Substitutions in a minibinder against a SET domain protein

This site poses two chemical problems at once. It offers aromatic and aliphatic side chains that a binder can shield from water, but they lie among aspartates and glutamates, whose charges are costly to bury without a partner. The target is a SET domain-containing protein from the Parcubacteria group, and the binder is a 66-residue minibinder. Nothing here is assayed: every structure and every effect on binding is a model's prediction.

Target sequence, possibly one domain of the full protein: MAQKKENITEIYRVGRSNAGLGLFANKNLKKGDFIIEYTGEPLTYEEADERGGRYLFTLNDTIVLDGTGREHTARYINHSCDPNIEAVIEDEEHIMFYAIKNIIKGEELTFDYGEEYVKDIIEKEGCRCIKCIKGI

Starting binder: QSLYDRMFKSMSVEELREKIRELREEYKEKTGRTPPPFMYSARDEEGRKRTYIAYALQLVRLLEKQ

Structure prediction before any mutation:
């Protein structure tokens, strides 16, 4: 597979966050703006169960995307309890992130990983998003 | 805790996978669209069961909004 290294685009850049690497707005963004596609290795549900992993995203009835590879830049998007982007499925073939509020250049782009992911991974260590750490 | 939560907790992982497939099909029939993506971690058997329960519950909630 061709490795995609789009760490800096007009829309976003990879940078350091409180939790390691993260994705950040590279310009002001408006609600509804496209951000990035979540790409991944296509697996059946059975293959995903057998392999395991932390970056599994359901695509359709038969395919799960495994975003573990470093070429899948959207994997750097961190969790937040107060997110500014969300994932949607287009044409049963693509997982696309869009802004759900206005975002200022330099803000970290985050989405809500979901309650069970938070419980399994984050709750054992406490949520480290800015809202939870600062009590905002 | 909903009746769905208790029902799903009584199911095996295999039963949950089949139920999820049924719920996804029902969602598609009602809306004409694929359900929203669901992110998860697959690690041990217990974590997989909790994940499938959460996905089934999400699908039920989406169906109730239709």
């Amino acid at each position: 597979m061709a490795q995609k290294k789009e760490n800096i685009t007009e829309i976003y850049r990879v940078g350091r966050s409180n939790a390691g690497l993260g994705l950040f707005a590279n310009k002001n963004l408006k609600k509804g703006d496209f951000i990035i596609e979540y790409t991944g290795e296509p697996l059946t549900y059975e293959e995903a169960d057998e392999r395991g992993g932390r970056y599994l995203f359901t695509l359709n009835d038969t395919i799960v995307l495994d975003g573990t590879g470093r070429e899948h830049t959207a994997r750097y998007i961190n969790h937040s309890c107060d997110p500014n982007i969300e994932a949607v499925i287009e044409d049963e073939e693509h997982i696309m992130f869009y802004a759900i509020k206005n975002i200022i250049k330099g803000e970290e782009l985050t989405f809500d990983y979901g309650e069970e992911y938070v419980k399994d991974i984050i709750e054992k260590e406490g949520c480290r998003c800015i809202k939870c750490i600062k009590g905002i | 805790q909903s009746l769905y939560d208790r029902m799903f907790k009584s199911m095996s992982v295999e039963e949950l996978r089949e139920k999820i497939r049924e719920l996804r099909e029902e969602y598609k029939e009602k809306t004409g669209r694929t359900p929203p993506p669901f992110m998860y971690s697959a690690r041990d058997e217990e974590g997989r069961k909790r994940t499938y329960i959460a996905y089934a519950l999400q699908l039920v909630r989406l169906l109730e909004k239709q």

The binder lays the loop between its second and third helices across the target, while arginines on those helices pair with acidic target residues. Each round alters the best binder so far, called the reference, which is initially the starting design.

Round 1. The substitutions are phenylalanine in place of Arg17, in helix 2, and leucine in place of Ala54, in helix 3; the pair is predicted to underperform the reference. Arg17 forms a salt bridge with target Asp49, and Ala54 rests against target Glu116. The variant cannot be placed reliably on the target. Losing the charge pair or crowding the glutamate could each be responsible, and this round does not separate them.

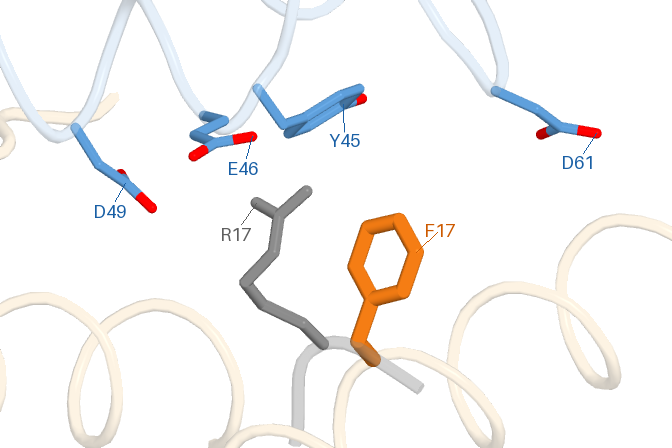
Phenylalanine in place of Arg17 near target Asp49 and Asp61, with the old side chain gray, the new one orange and target residues blue. Each close-up shows one of several predicted models, with close polar atoms joined by dashes; the discussion ignores those that don't recur across predictions.

Round 2. With glutamine in place of Pro37, in the loop, binding would be expected to suffer greatly. The proline sits against a nonpolar patch made of target Phe57, Ala87, Val88, Ile89 and Ile95. No dependable bound arrangement emerges for glutamine, whose flexible, polar side chain is plausibly a poor match for that surface.

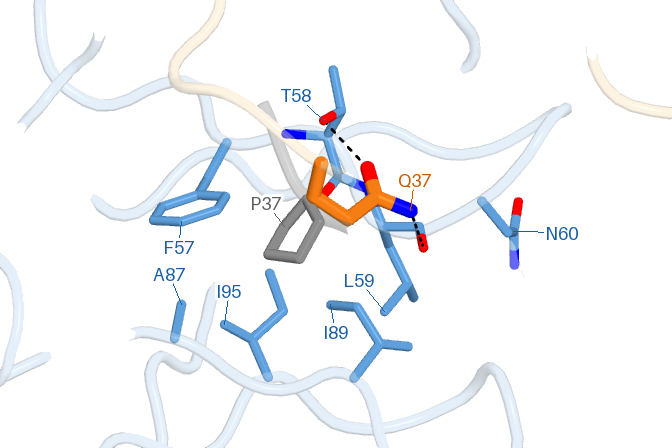
Glutamine in place of Pro37, with target Phe57, Ala87, Ile89 and Ile95.

Round 3. With asparagine in place of Pro37, predicted binding strength is far lower than for the reference. The position of the binder is again uncertain. Shortening the amide side chain does not help, which suggests that the length of glutamine is not the main difficulty.

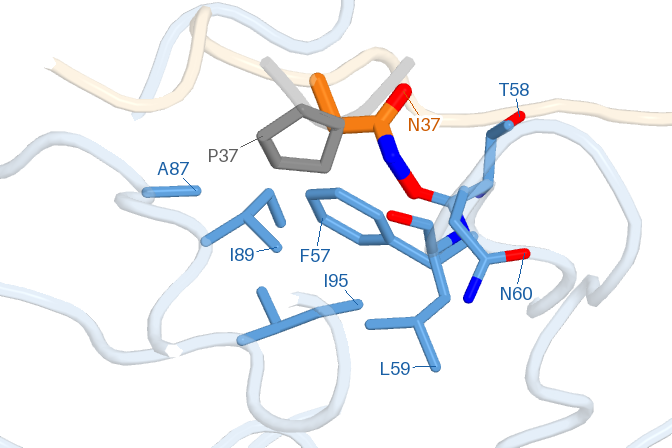
Asparagine in place of Pro37, with target Phe57, Ala87, Ile89 and Ile95.

Round 4. The substitution is isoleucine in place of Pro37, and its computed standing is far below the reference. Even this nonpolar residue yields no trustworthy complex. Taken together, the three replacements suggest that the proline ring matters here, through its compact shape or its restraint of the loop backbone.

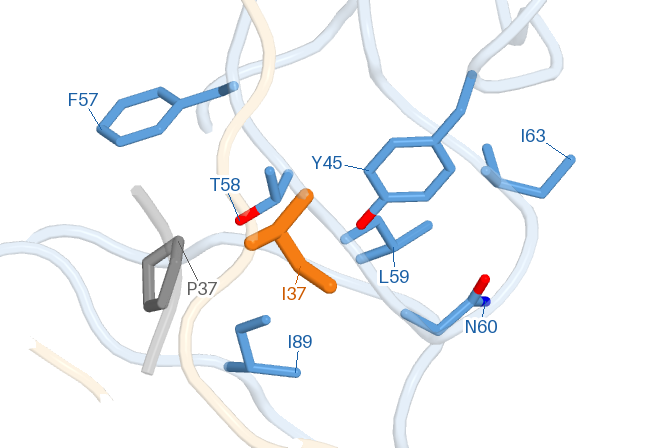
Isoleucine in place of Pro37, laid onto the earlier design's pose, with target Phe57, Thr58 and Ile89.

Round 5. If glutamine were put in place of Arg24, in helix 2, modelled binding would probably be compromised. The arginine lies against target Asn60, hydrogen bonds to its backbone and forms a salt bridge with target Asp61. Glutamine is shorter and neutral, so loss of the charge pair is a reasonable explanation, although the variant's placement is too uncertain to confirm it.

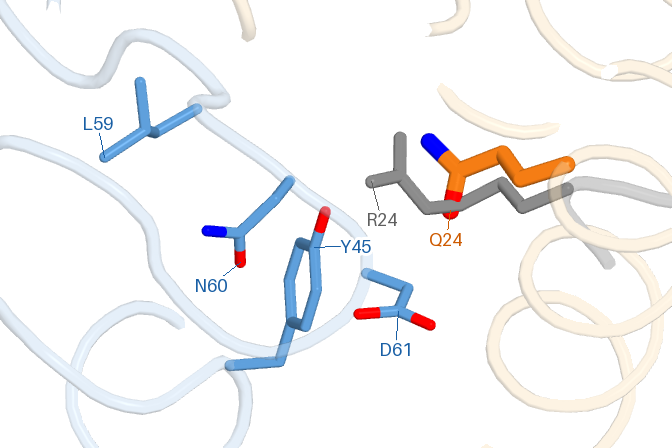
Glutamine in place of Arg24, with target Asn60 and Asp61.

Round 6. With phenylalanine in place of Thr51, in helix 3, predicted binding strength is higher than for the reference. Threonine makes no consistent contact, whereas the ring reaches target Glu116, Tyr117 and Asp120. Binder Arg50 also settles against target Glu116, while binder Ser41 leaves target Tyr117. The gain probably comes from covering more of this helical surface. This variant becomes the reference.

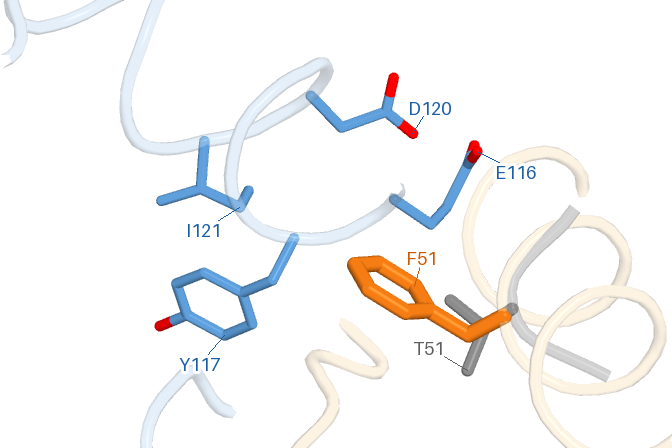
Phenylalanine in place of Thr51, with target Glu116, Tyr117 and Asp120.

Round 7. The substitution is leucine in place of Phe38, in the loop; it is predicted to underperform the reference. The backbone hydrogen bonds to target Thr58 survive, but the packing against that residue goes. Binder Phe51 also loses target Glu116 and Tyr117, and binder Arg17 loses a salt bridge to target Glu46. New contacts, including a hydrogen bond from binder Tyr40 to target Asp49, apparently do not compensate.

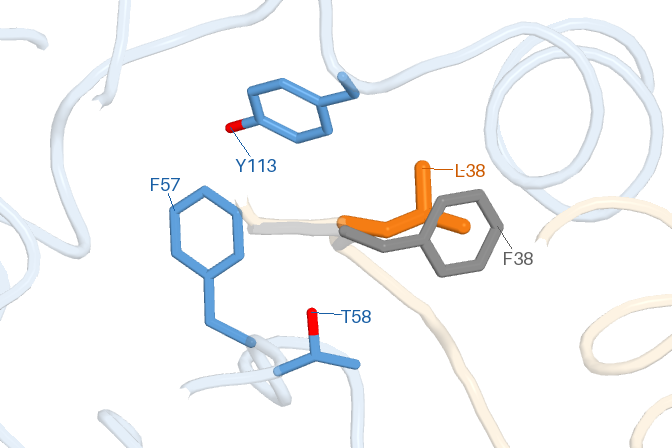
Leucine in place of Phe38, with target Phe57, Thr58 and Tyr113.

Round 8. With isoleucine in place of both Phe38 and its loop neighbor Met39, binding would be expected to weaken severely. Ile38 retains the hydrogen bonds and packing with target Thr58. Met39 occupies an aromatic pocket of target Tyr55, Phe57, Phe111, Tyr113 and Tyr117, and the shorter, branched Ile39 misses Tyr55 and Phe111. That points toward incomplete filling of the pocket, though neither substitution is tested alone.

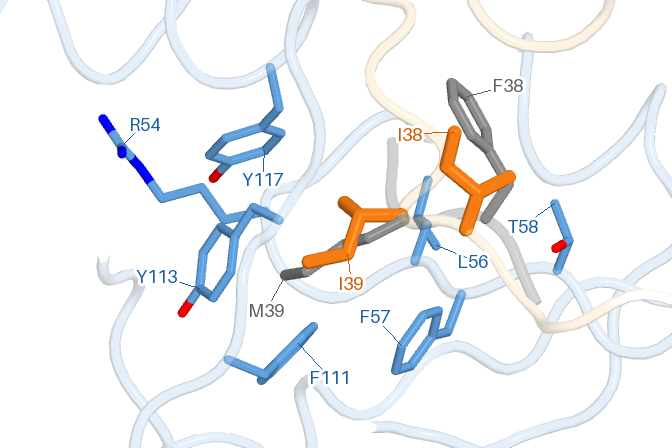
Isoleucine in place of Met39 and Phe38, with target Phe57, Thr58, Phe111 and Tyr113.

Round 9. With aspartate in place of Met39, computed binding strength is lower than for the reference. Aspartate also falls short of target Tyr55 and Phe111, and it brings a charge among aromatic rings, which is likely unfavorable. Binder Tyr40 gains contacts with target Ala48 and Asp49, perhaps cushioning the loss.

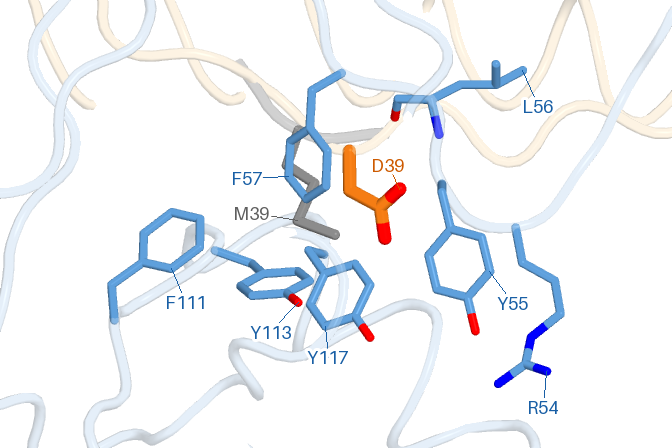
Aspartate in place of Met39, with target Tyr55, Phe57, Phe111 and Tyr117.

Round 10. The substitution is isoleucine in place of Phe51, and its predicted standing is far below the reference. The ring that covers target Glu116, Tyr117 and Asp120 is removed, and the model finds no convincing way to seat the binder. A side chain branched close to the backbone may lack the necessary reach, as the original threonine seems to.

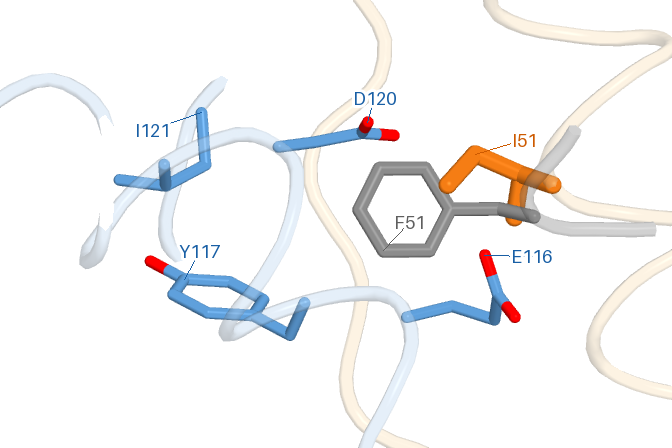
Isoleucine in place of Phe51, with target Glu116, Tyr117 and Asp120.

Round 11. If proline were put in place of Phe38, modelled binding would probably improve. Proline keeps the backbone hydrogen bonds with target Thr58, and the binder shifts. Its Arg21 pairs with target Asp61, its Thr34 hydrogen bonds to the backbone of target Ile89, and its Pro36 meets target Glu86, while its Arg17 gives up salt bridges to target Glu46 and Asp49. Like leucine, proline loses the packing on Thr58, so that contact cannot explain their different outcomes; a stiffer loop in a new position may. Pro38 is carried forward.

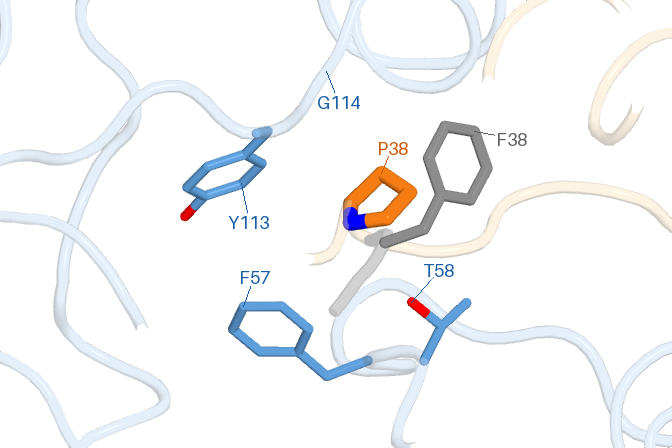
Proline in place of Phe38, with target Phe57, Thr58 and Tyr113.

Round 12. With arginine in place of Phe51, predicted binding strength is much lower than for the reference. In the shifted complex, the phenylalanine lies against target Thr58 and Glu116; with arginine, the binding geometry is unresolved. Although nearby acids might seem to invite a positive charge, this position appears to prefer nonpolar packing.

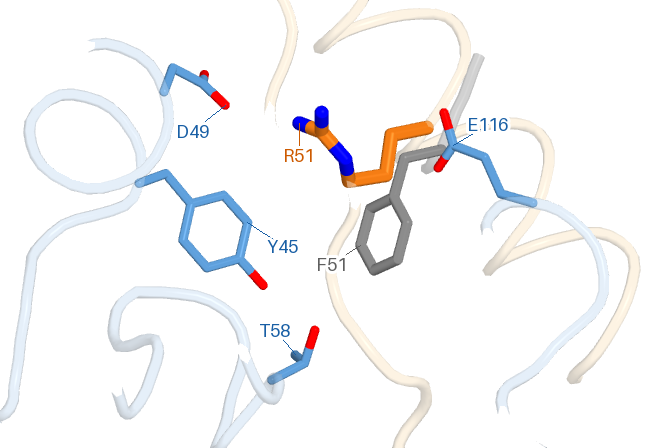
Arginine in place of Phe51, with target Asp49, Thr58 and Glu116.

Round 13. The substitutions are isoleucine in place of Tyr40 and valine in place of Ala42, both in the loop; together they are predicted to underperform the reference by a wide margin. Tyr40 nestles among target Tyr45, Ala48, Asp49, Leu56, Thr58 and Val64, hydrogen bonding to Asp49 and, backbone to backbone, to Leu56. Ala42 only grazes target Ala48 and Asp49. The variant sits differently, with Ile40 just brushing target Thr58, Tyr113 and Gly114, and Val42 against target Ile89. Loss of a tyrosine anchor is plausible, but the valine may contribute.

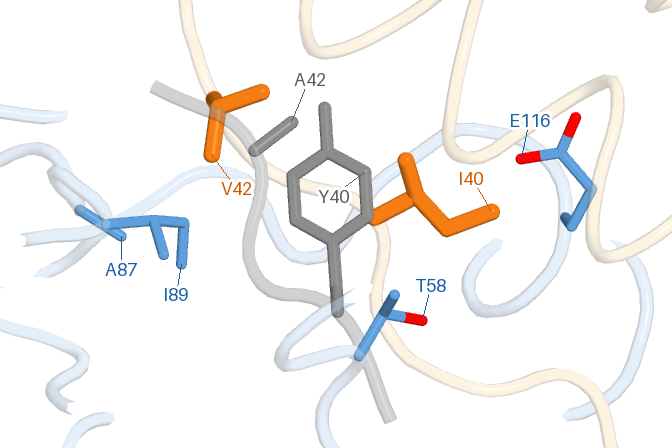
Isoleucine in place of Tyr40 and valine in place of Ala42, with the old binder laid onto the new pose near target Thr58 and Ile89.

Round 14. With alanine in place of Pro36, in the loop, and methionine in place of Phe51, binding would be expected to improve. Pro36 touches target Glu86, whereas Ala36 fits against target Phe57, Ala87, Val88 and Ile89 and forms a backbone hydrogen bond with Ala87. Unlike proline, alanine has a backbone NH to donate. Binder Thr34 now pairs backbones with target Ile89, and binder Pro37 moves from target Phe57 to Thr58. Met51 keeps contact with target Glu116 but not Thr58, and binder Arg21 loses its salt bridge. The strand-like pairing may explain the gain, but neither substitution is isolated. Both enter the reference.

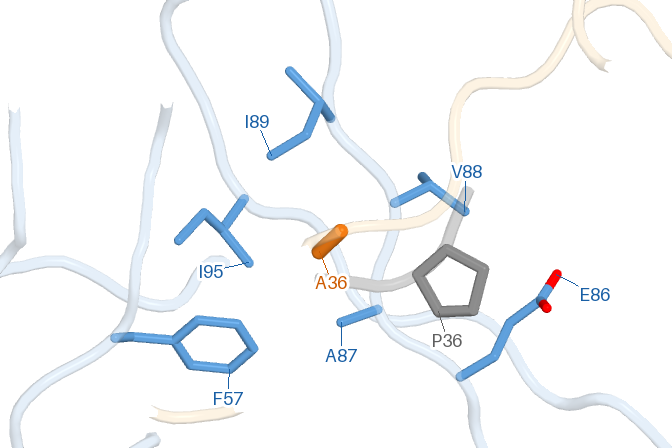
Alanine in place of Pro36, with target Phe57, Ala87, Val88 and Ile89.

Round 15. With phenylalanine in place of Tyr40, computed binding strength is lower than for the reference. The ring still contacts target Tyr45, Ala48, Leu56 and Val64, and the backbone bond to Leu56 holds. Removing the hydroxyl eliminates the hydrogen bond to target Asp49, the likeliest cause, although binder Ser41 also loses target Asp120 and binder Arg43 loses target Gly52.

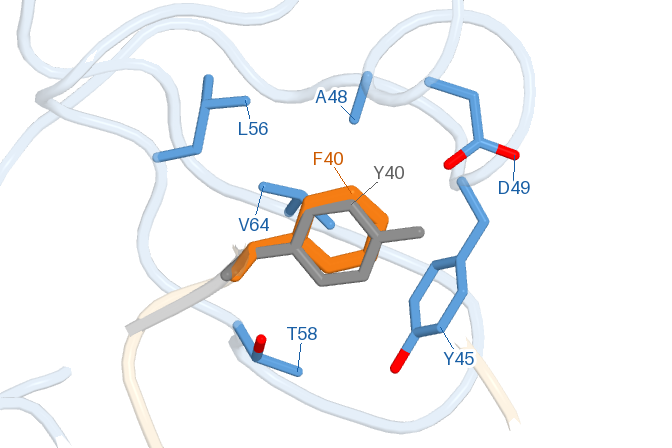
Phenylalanine in place of Tyr40, with target Tyr45, Asp49, Leu56 and Val64.

Round 16. The substitutions are valine in place of Met39 and, in helix 3, asparagine in place of Arg61; their predicted standing is far below the reference. Valine preserves the backbone hydrogen bond with target Tyr113 but loses methionine's contacts with target Tyr55 and Leu56. Binder Arg61 only skims target Glu115, and asparagine finds no lasting partner. An underfilled pocket seems the stronger explanation, though removing a positive charge near an acidic surface could also matter.

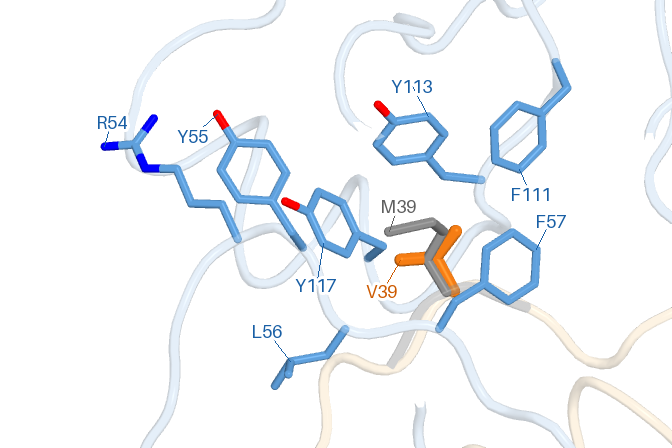
Valine in place of Met39, with target Tyr55, Leu56, Phe111 and Tyr113.

Round 17. If tryptophan were put in place of Ala36, modelled binding would probably be badly compromised. Tryptophan contacts target Glu86 and Ala87, but gives up target Phe57, Val88 and Ile89 and the backbone bond to Ala87. Binder Thr34 also loses its backbone pairing with target Ile89. The bulky ring seems to hold the loop off the strand, a cost that new salt bridges from binder Arg21 and Arg50 do not repay.

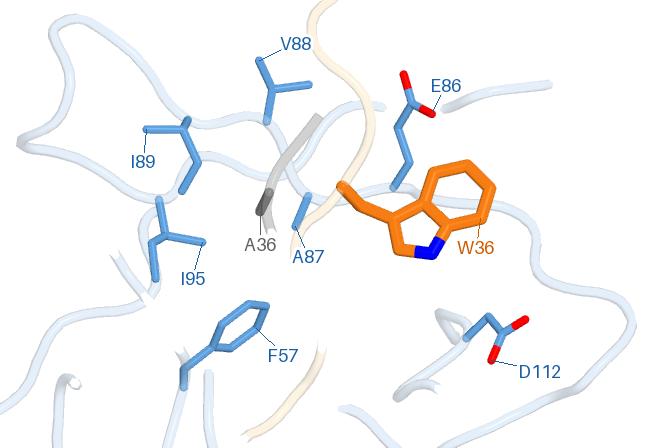
Tryptophan in place of Ala36, with target Glu86, Ala87, Val88 and Ile89.

Round 18. With histidine in place of Met39, predicted binding strength is far lower than for the reference. Histidine keeps the backbone bond with target Tyr113, touches target Tyr38 and hydrogen bonds to the backbone of target Leu56, but no longer packs against target Tyr55, Leu56 or Phe111. A rigid, polar ring presumably follows the pocket less well than a flexible thioether chain.

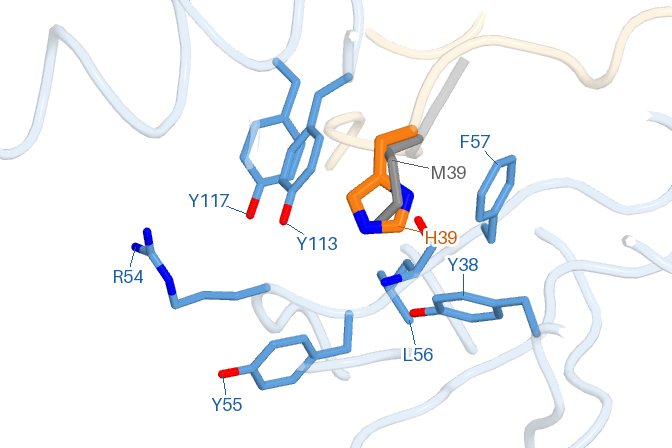
Histidine in place of Met39, with target Tyr38, Tyr55, Leu56 and Tyr113.

The best design overall is the variant from round 14, predicted to bind far better than the start. It carries alanine in place of Pro36, proline in place of Phe38 and methionine in place of Thr51, and its interface is modelled with confidence.

Final binder: QSLYDRMFKSMSVEELREKIRELREEYKEKTGRTPAPPMYSARDEEGRKRMYIAYALQLVRLLEKQ

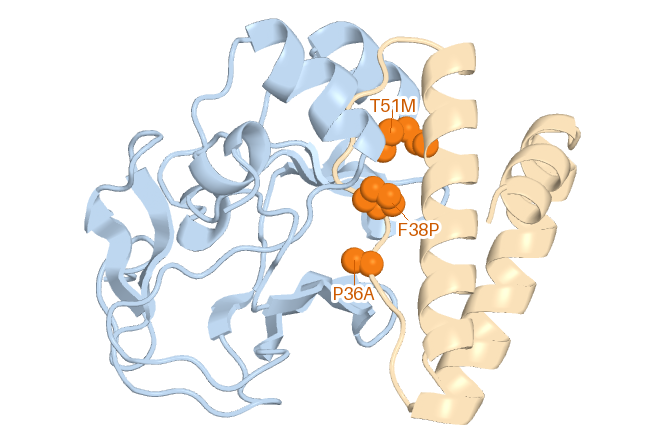
The whole final complex, with the target pale blue, the binder pale orange and the side chains that differ from the start as orange spheres.

The predictions favor a binder whose loop pairs with the target's backbone and presents two anchoring side chains. At binder position 39 they favor methionine, long, flexible and nonpolar, in the aromatic pocket. At position 40 they favor tyrosine, with its ring against target Tyr45 and Leu56 and its hydroxyl on target Asp49. Ahead of these anchors, the preferred loop has a small residue at 36 that can bond to target Ala87, followed by prolines at 37 and 38.

On the binder's helices, the predictions favor a nonpolar side chain with reach at 51, phenylalanine or, alongside Ala36, methionine. Arginines complement the acidic rim: in the final complex, binder Arg17, Arg24, Arg33, Arg48 and Arg50 pair with target Asp61, Glu92, Glu86, Asp49 and Glu116, respectively, though only Arg24 is tested alone. The changes to avoid, on these predictions, are bulk at 36, replacement of Pro37, polar or charged residues at 39, loss of the hydroxyl at 40, and isoleucine or arginine at 51. Short branched residues at 39 and 40 also look unfavorable, with the caution that they appear only in paired substitutions.